# A three-helix minibinder on a winged helix-turn-helix regulator

The binder covered a mostly helical surface on a winged helix-turn-helix transcriptional regulator from a Clostridiales bacterium. One long target helix offered both hydrophobic and polar side chains, and beside it a second helix ran into an arginine-bearing loop.

Target sequence: MPIITRELNVLARCGNQFRGERLKALSLTAAQAPYILHICTRPGRSQEELAAALHVNPSNAARQLARLCELGFITREAHPHDKRQLAVYPTQKAQDAFPLVRGVNAQWHDYLTAEMTEEEKAQLEVLLEKLRRRAALWNETRGDLP

Starting binder, 64 residues: SEDEEFIEYLKEFAKYVNKVFYKVENGKSKDVAEDIKEVSKKPRELYKIAKKRGMLDELEKALI

At the start, binder helix 1 lay along target P99 to D110, helix 2 reached Q95, F98 and P99, and helix 3 and the tail met the L37 to R45 stretch and R102. Every structure and outcome here reflects how a prediction model saw the interface, and none was measured at the bench. Each step mutated the baseline, the best binder so far, and was compared with it.

## Helices 1 and 2 along the long target helix

Step 1 made F21→M/S40→R, and the modelled interface deteriorated sharply. The binder's F21 had rested on target L100, G103, V104 and Q107, while its S40 only grazed Q95, D96 and P99. The variant had no reliable placement. Flexible methionine may have covered that patch less well than a flat ring, although the two mutations could not be separated.

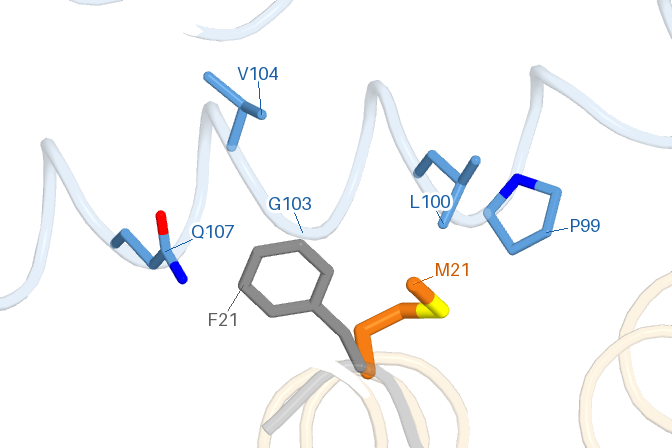
F21→M beside target L100, G103, V104 and Q107, with the old side chain gray, the new one orange and target residues blue. Only one of the repeated predictions is pictured each time, with dashes for its possible hydrogen bonds; the discussion ignores those that don't recur across predictions.

With N18→E/F21→Y/I64→V, step 2 came out ahead in the prediction. Tyrosine kept the phenylalanine's packing and added a hydrogen bond to target Q107, plausibly through its hydroxyl. E18 settled against target A106, despite the nearby like charge of D110, and V64 retained the tail's contacts with target L37, H38 and T41. All three mutations entered the baseline.

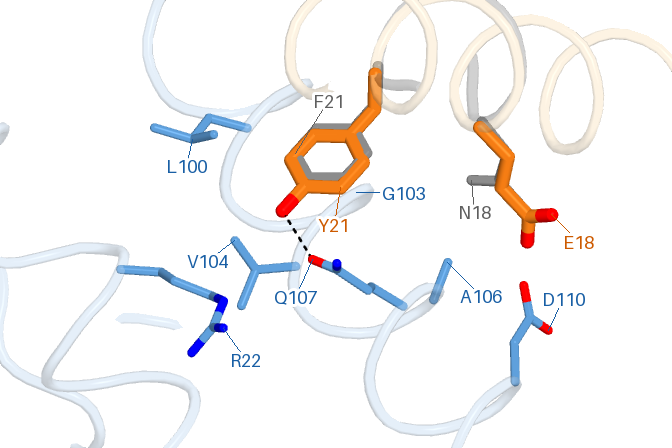
F21→Y and N18→E with target L100, V104, A106, Q107 and D110.

In step 3, V20→T/S40→R/L56→E, the modelled interaction got much weaker. Yet R40 formed a salt bridge with target D96, E56 still lay against target R42, and binder L63 gained packing on T41. Position 20 made no lasting target contact either way. These contacts did not explain the loss; replacing two hydrophobic side chains with polar ones may have unsettled the binder itself.

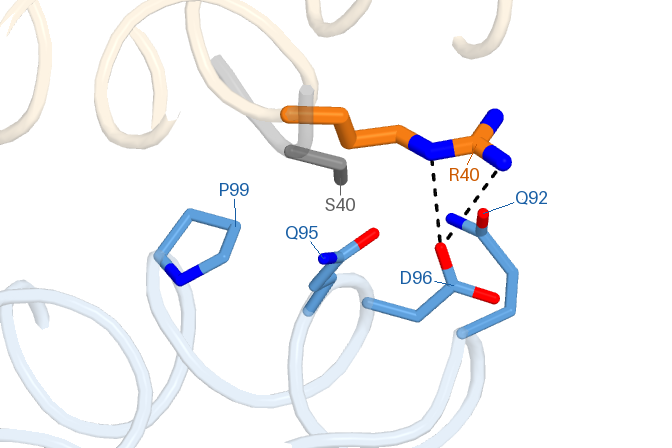
S40→R near target Q92, Q95, D96 and P99.

Step 4 tried Y21→Q/S40→H/Y47→I and fell far behind in the prediction. No dependable binding arrangement emerged. Besides enlarging position 40, it removed two binder rings, Y21 from the patch around target L100 and Y47 from target R42 and P43. Neither replacement offered a comparably broad face for packing.

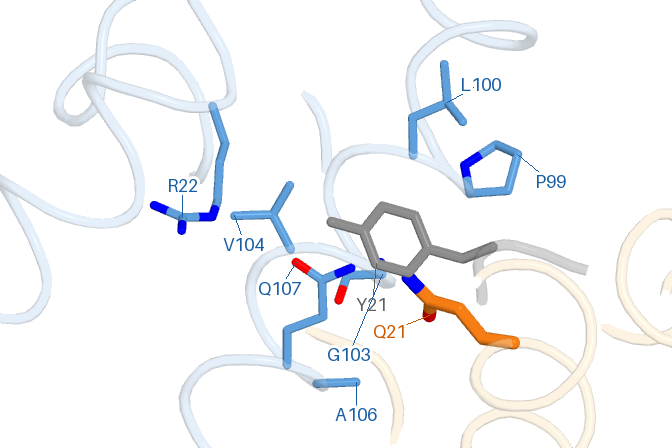
Y21→Q with target L100, G103, V104 and Q107.

E18→P/Y22→K/R44→K followed in step 5, with a large deterioration of the modelled interface. The binder's Y22 had packed against target Q107 and hydrogen-bonded to D110, whereas R44 had no persistent contact in this baseline. The variant's position was uncertain. Proline lacks the backbone NH that a helix needs, so P18 may have distorted helix 1.

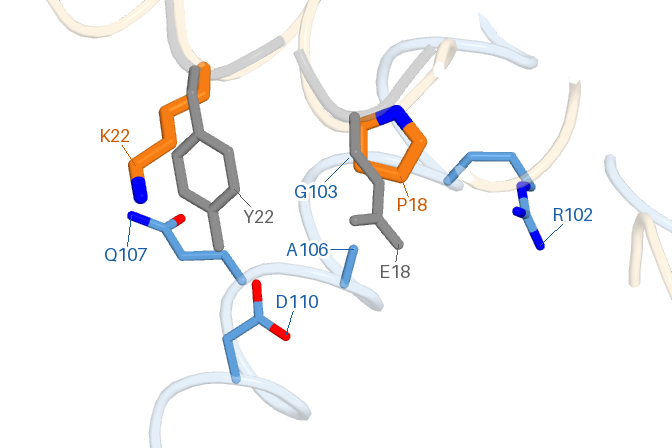
E18→P and Y22→K near target R102, A106, Q107 and D110.

For step 6, A14→D/V39→I/S40→T, the modelled interaction was far weaker. The model could not settle on a complex. Binder A14 had only brushed target R102, and V39 had sat on P99. Aspartate and threonine both favor helices relatively poorly, and isoleucine might have crowded P99, but none was tested alone.

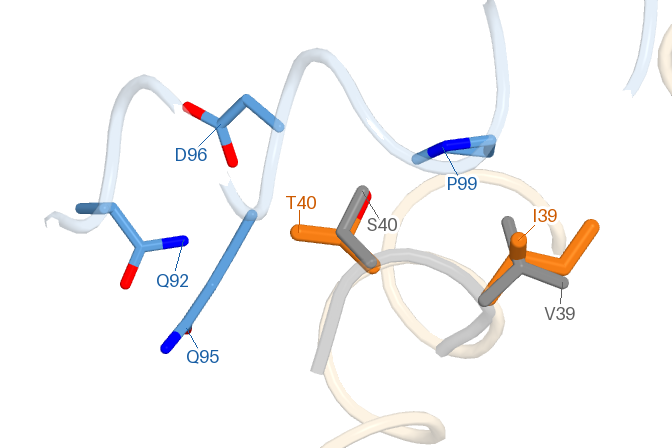
S40→T and V39→I beside target Q95, D96 and P99.

## Helix 3, the arginine loop and the patch around target L100

Step 7 introduced S40→L/E60→Q, and the design came out well behind in the prediction. The binder's E60 had formed salt bridges with target R42 and R45. Glutamine has a similar shape but no charge, which could explain why no convincing pose remained, though leucine also put a greasy group near target D96.

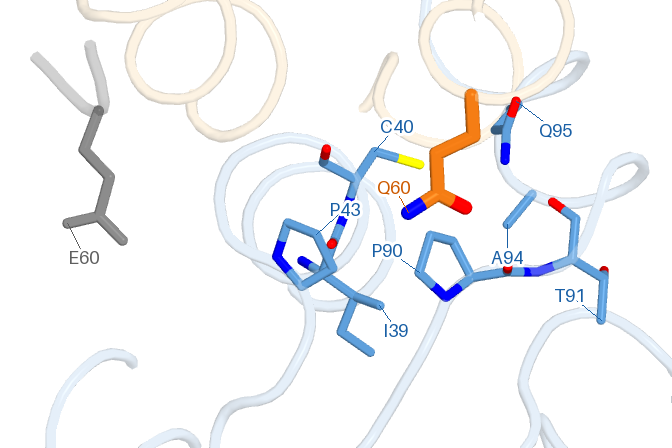
E60→Q, with the variant laid onto the earlier design's pose and target I39, C40, P43, T91 and Q95 drawn.

After Y21→A/A62→P in step 8, the modelled interface deteriorated severely. Alanine removed the ring and hydroxyl that had engaged target L100 through Q107. Proline entered helix 3 where the binder's backbone had hydrogen-bonded to target R102, and may have bent it. The variant could not be placed with confidence.

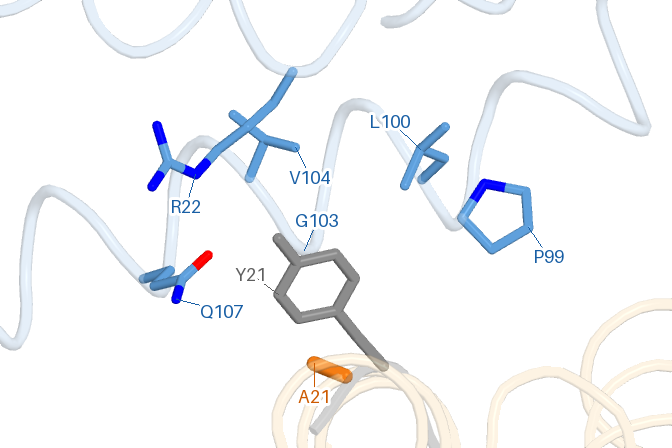
Y21→A near target L100, V104 and Q107, with the variant superimposed on the earlier design's pose.

Step 9 combined Y21→W/P43→A/L59→R, and the modelled interaction again weakened greatly. Its docking was unreliable. Tryptophan kept position 21 aromatic but was bulkier and lacked the hydroxyl. Binder P43 had touched target F98, and L59 had touched T41, where an arginine would bring positive charge toward the target's basic loop. Any of the three could have contributed.

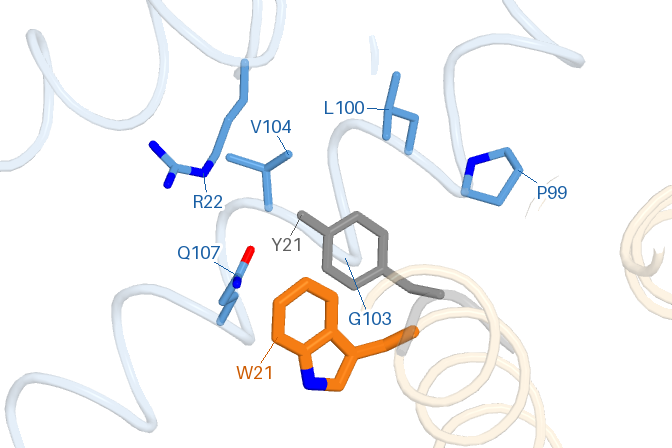
Y21→W near target L100, G103 and Q107, shown on the earlier design's pose.

D57→N/L63→K, step 10, finished far behind the baseline in the prediction. Asparagine removed the charge behind the binder's salt bridge to target R42. Lysine added a positive charge where L63 had lightly met target L37, T41, F98 and R102. Both shifted helix 3 toward the charge of the arginines it faced, a possible reason that no trustworthy pose was found.

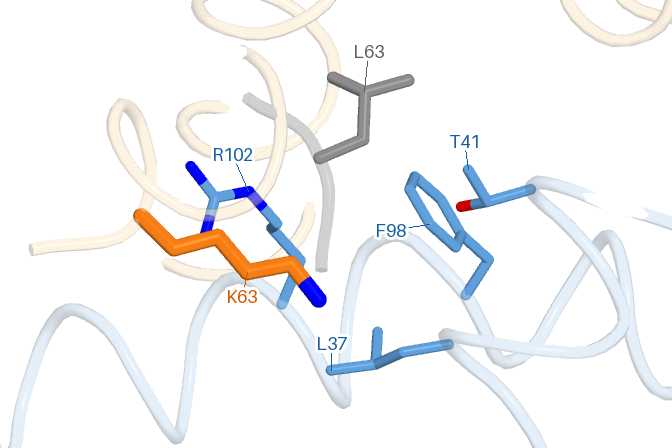
L63→K among target L37, T41, F98 and R102, with the variant laid onto the earlier design's pose.

Step 11 made E25→K/L63→F, and the modelled interface deteriorated substantially. Both new side chains packed more than the old ones, K25 against target Q107 and F63 against T41 and F98. However, binder E60 lost its salt bridge to target R42. The larger ring may have nudged helix 3, trading a useful charge pair for local packing.

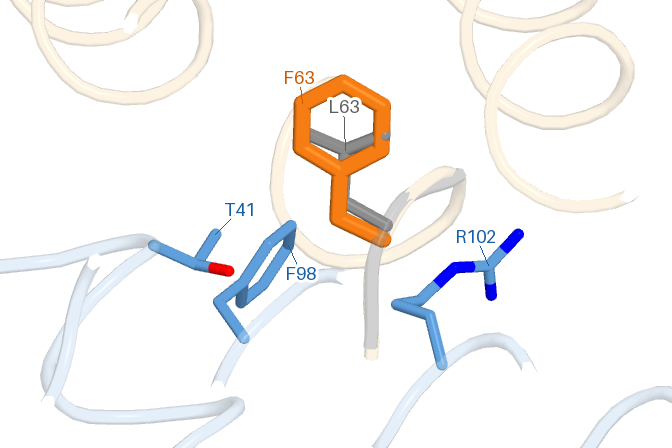
L63→F beside target T41, F98 and R102.

## The helix 1 edge and the binder's C-terminal end

In step 12, E18→N/Y22→R/V64→I left the modelled interaction much weaker. N18 hydrogen-bonded to target R102, the binder's new R22 formed a salt bridge with D110, and I64 touched the same residues as valine. Binder S40 also gained a hydrogen bond to the backbone of target Q95. Packing on target A106 and Q107 from positions 18 and 22 disappeared and may have mattered more, but the contacts gave no clear explanation.

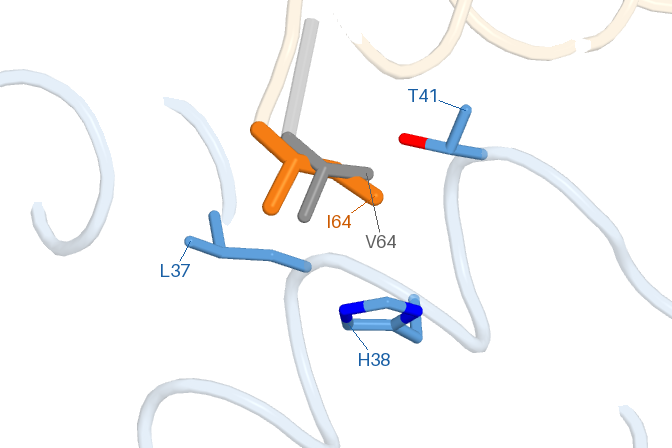
V64→I against target L37, H38 and T41.

Step 13, E18→A/E60→H, also landed far behind in the prediction. No credible placement resulted. Alanine shortened the side chain that had reached target A106, and mostly neutral histidine could not replace the glutamate's salt bridges to target R42 and R45. Together with step 7, this suggested a need for negative charge at binder position 60, though each time another mutation was present.

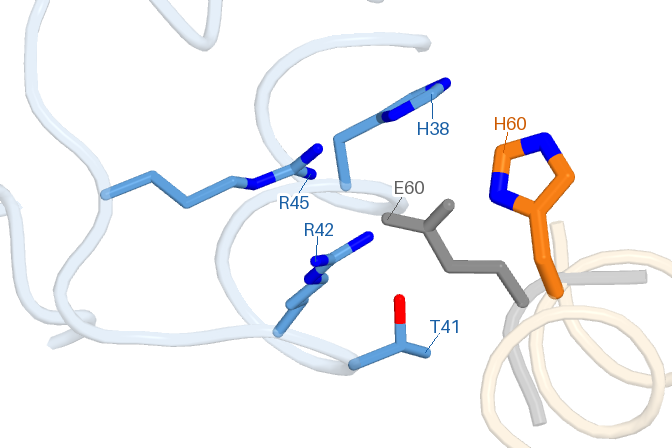
E60→H with target H38, T41, R42 and R45.

With Y22→S/S40→R/V64→F in step 14, the modelled interface deteriorated heavily. Serine was probably too short to reproduce the tyrosine's contacts with target Q107 and D110, and phenylalanine may have been too large for valine's place against target L37, H38 and T41. The pose was too uncertain to show what R40 did.

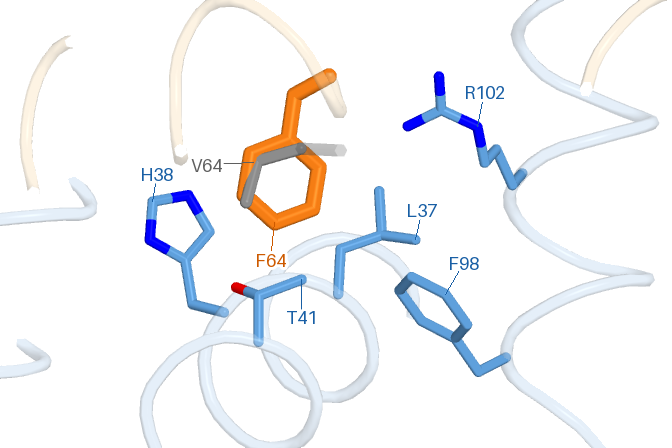
V64→F near target L37, H38, T41 and F98.

## Around target D96, F98 and R102

Step 15 made P43→L/A62→V, and the modelled interface improved. Binder L43 kept the proline's contact with target F98 and also reached C40, while V62 preserved the backbone hydrogen bond to R102. Elsewhere, binder I36 gained packing on target D96 and P99 and R44 hydrogen-bonded to Q95, although V17 slipped off R102. Removing a proline may have let helix 2 sit more closely. Both mutations were carried forward.

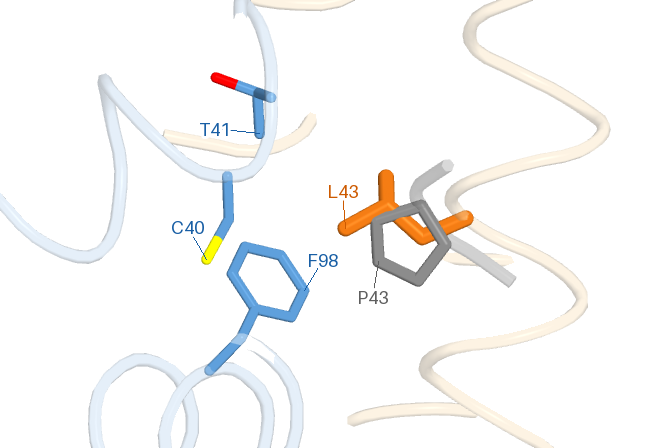
P43→L against target C40, T41 and F98.

V17→I/I36→K/S40→R came next, and in step 16 the modelled interaction got stronger. I17 reached target R102 as well as P99. R40 lay along target Q92 and Q95 and formed a salt bridge with D96, where serine had hardly made contact. K36 stayed against D96 but gave up the isoleucine's packing on P99 and L100; the L43 contact with target C40 and the R44 hydrogen bond went too.

Two positive side chains plausibly suited the target's aspartate. S40→R had also appeared in steps 1, 3 and 14, so its value could not be judged apart from its companions. This triple mutant became the baseline.

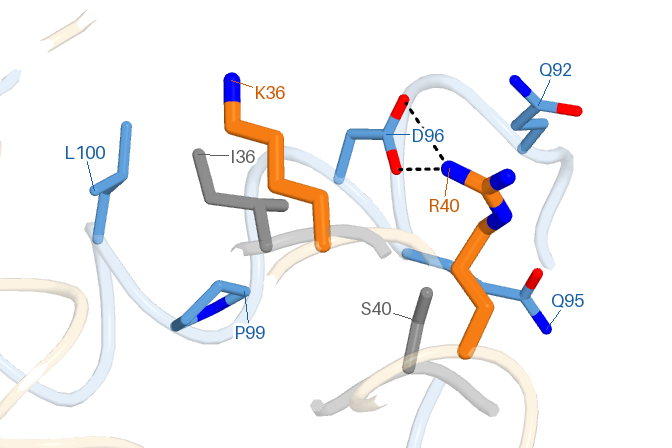
S40→R and I36→K around target Q92, Q95, D96 and P99.

Step 17 tried V24→I/L63→H and came out a long way behind in the prediction. Binder V24 had packed on target L100, and L63 had packed on T41 while its backbone hydrogen-bonded to R102. The variant had no well-defined pose. As with lysine and phenylalanine, histidine may have fitted poorly into the leucine's space, though I24 could also have crowded L100.

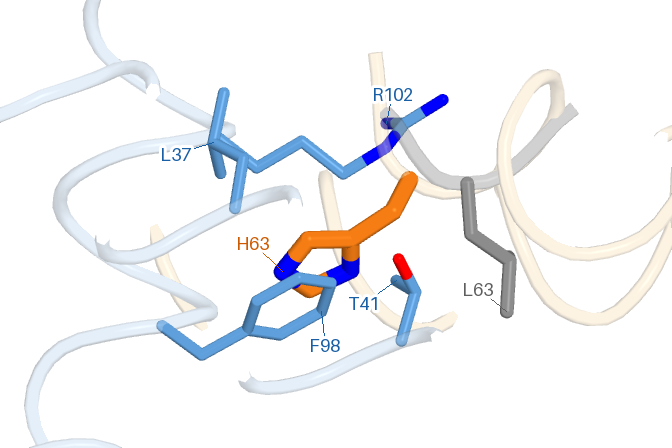
L63→H near target L37, T41, F98 and R102, with the variant overlaid on the earlier design's pose.

In step 18, E18→D/Y21→S/L56→M, the modelled interaction got weaker. D18 kept the salt bridge that E18 by then made with target R102, but lost A106 and the close approach to D110. S21 touched target L100 and hydrogen-bonded to the P99 backbone, leaving G103, V104 and Q107 without the ring's packing. M56 still met target R42, and binder I17 gained F98. The reduced coverage by helix 1 was a likely cost.

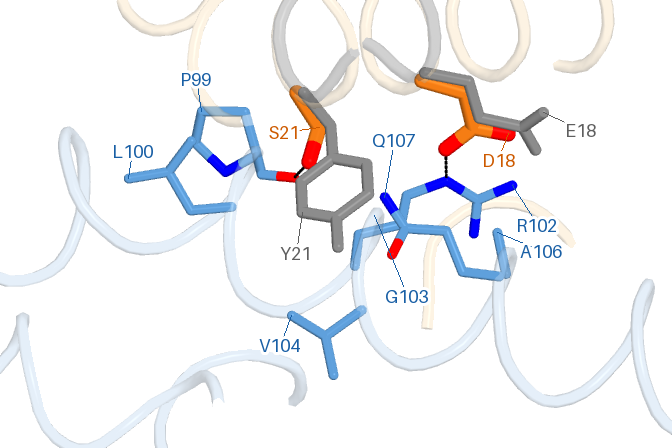
Y21→S and E18→D with target P99, L100, R102, A106 and Q107.

## The whole interface

The best design was the step 16 baseline, which carried V17→I/N18→E/F21→Y/I36→K/S40→R/P43→L/A62→V/I64→V. It came out far ahead of the start in the prediction, with a confidently modelled interface.

Final binder: SEDEEFIEYLKEFAKYIEKVYYKVENGKSKDVAEDKKEVRKKLRELYKIAKKRGMLDELEKVLV

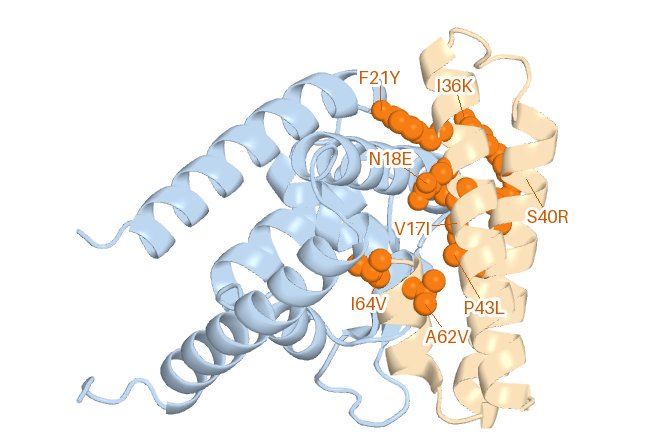
The whole final complex, with the target pale blue, the binder pale orange and side chains that differ from the start as orange spheres.

Because mutations always came in groups, the preferences at single positions remained inferences. On helix 1, the predictions favored tyrosine at 21, covering target L100, G103 and V104 and hydrogen-bonding to Q107, with Y22 also on Q107. Aliphatic residues at 17 and 24 covered target P99 and L100, and glutamate at 18 reached both R102 and A106.

On helix 2, they favored lysine at 36 and arginine at 40 facing target D96, valine at 39 on P99, leucine at 43 on F98, and tyrosine at 47 on target R42 and P43. On helix 3, the preferred pattern was acidic D57 and E60 facing the target's R42 and R45 loop, with L56 against R42. The backbone at 62 and 63 held target R102, and the modest hydrophobic side chains of L63 and V64 fitted near T41.

The predictions argued against designs that removed the tyrosines, neutralized the helix 3 acids, introduced helical prolines, or placed rings at 63 or 64 or a charge at 63. A new salt bridge or extra packing was not enough on its own, and the favored designs added contacts while keeping these features intact.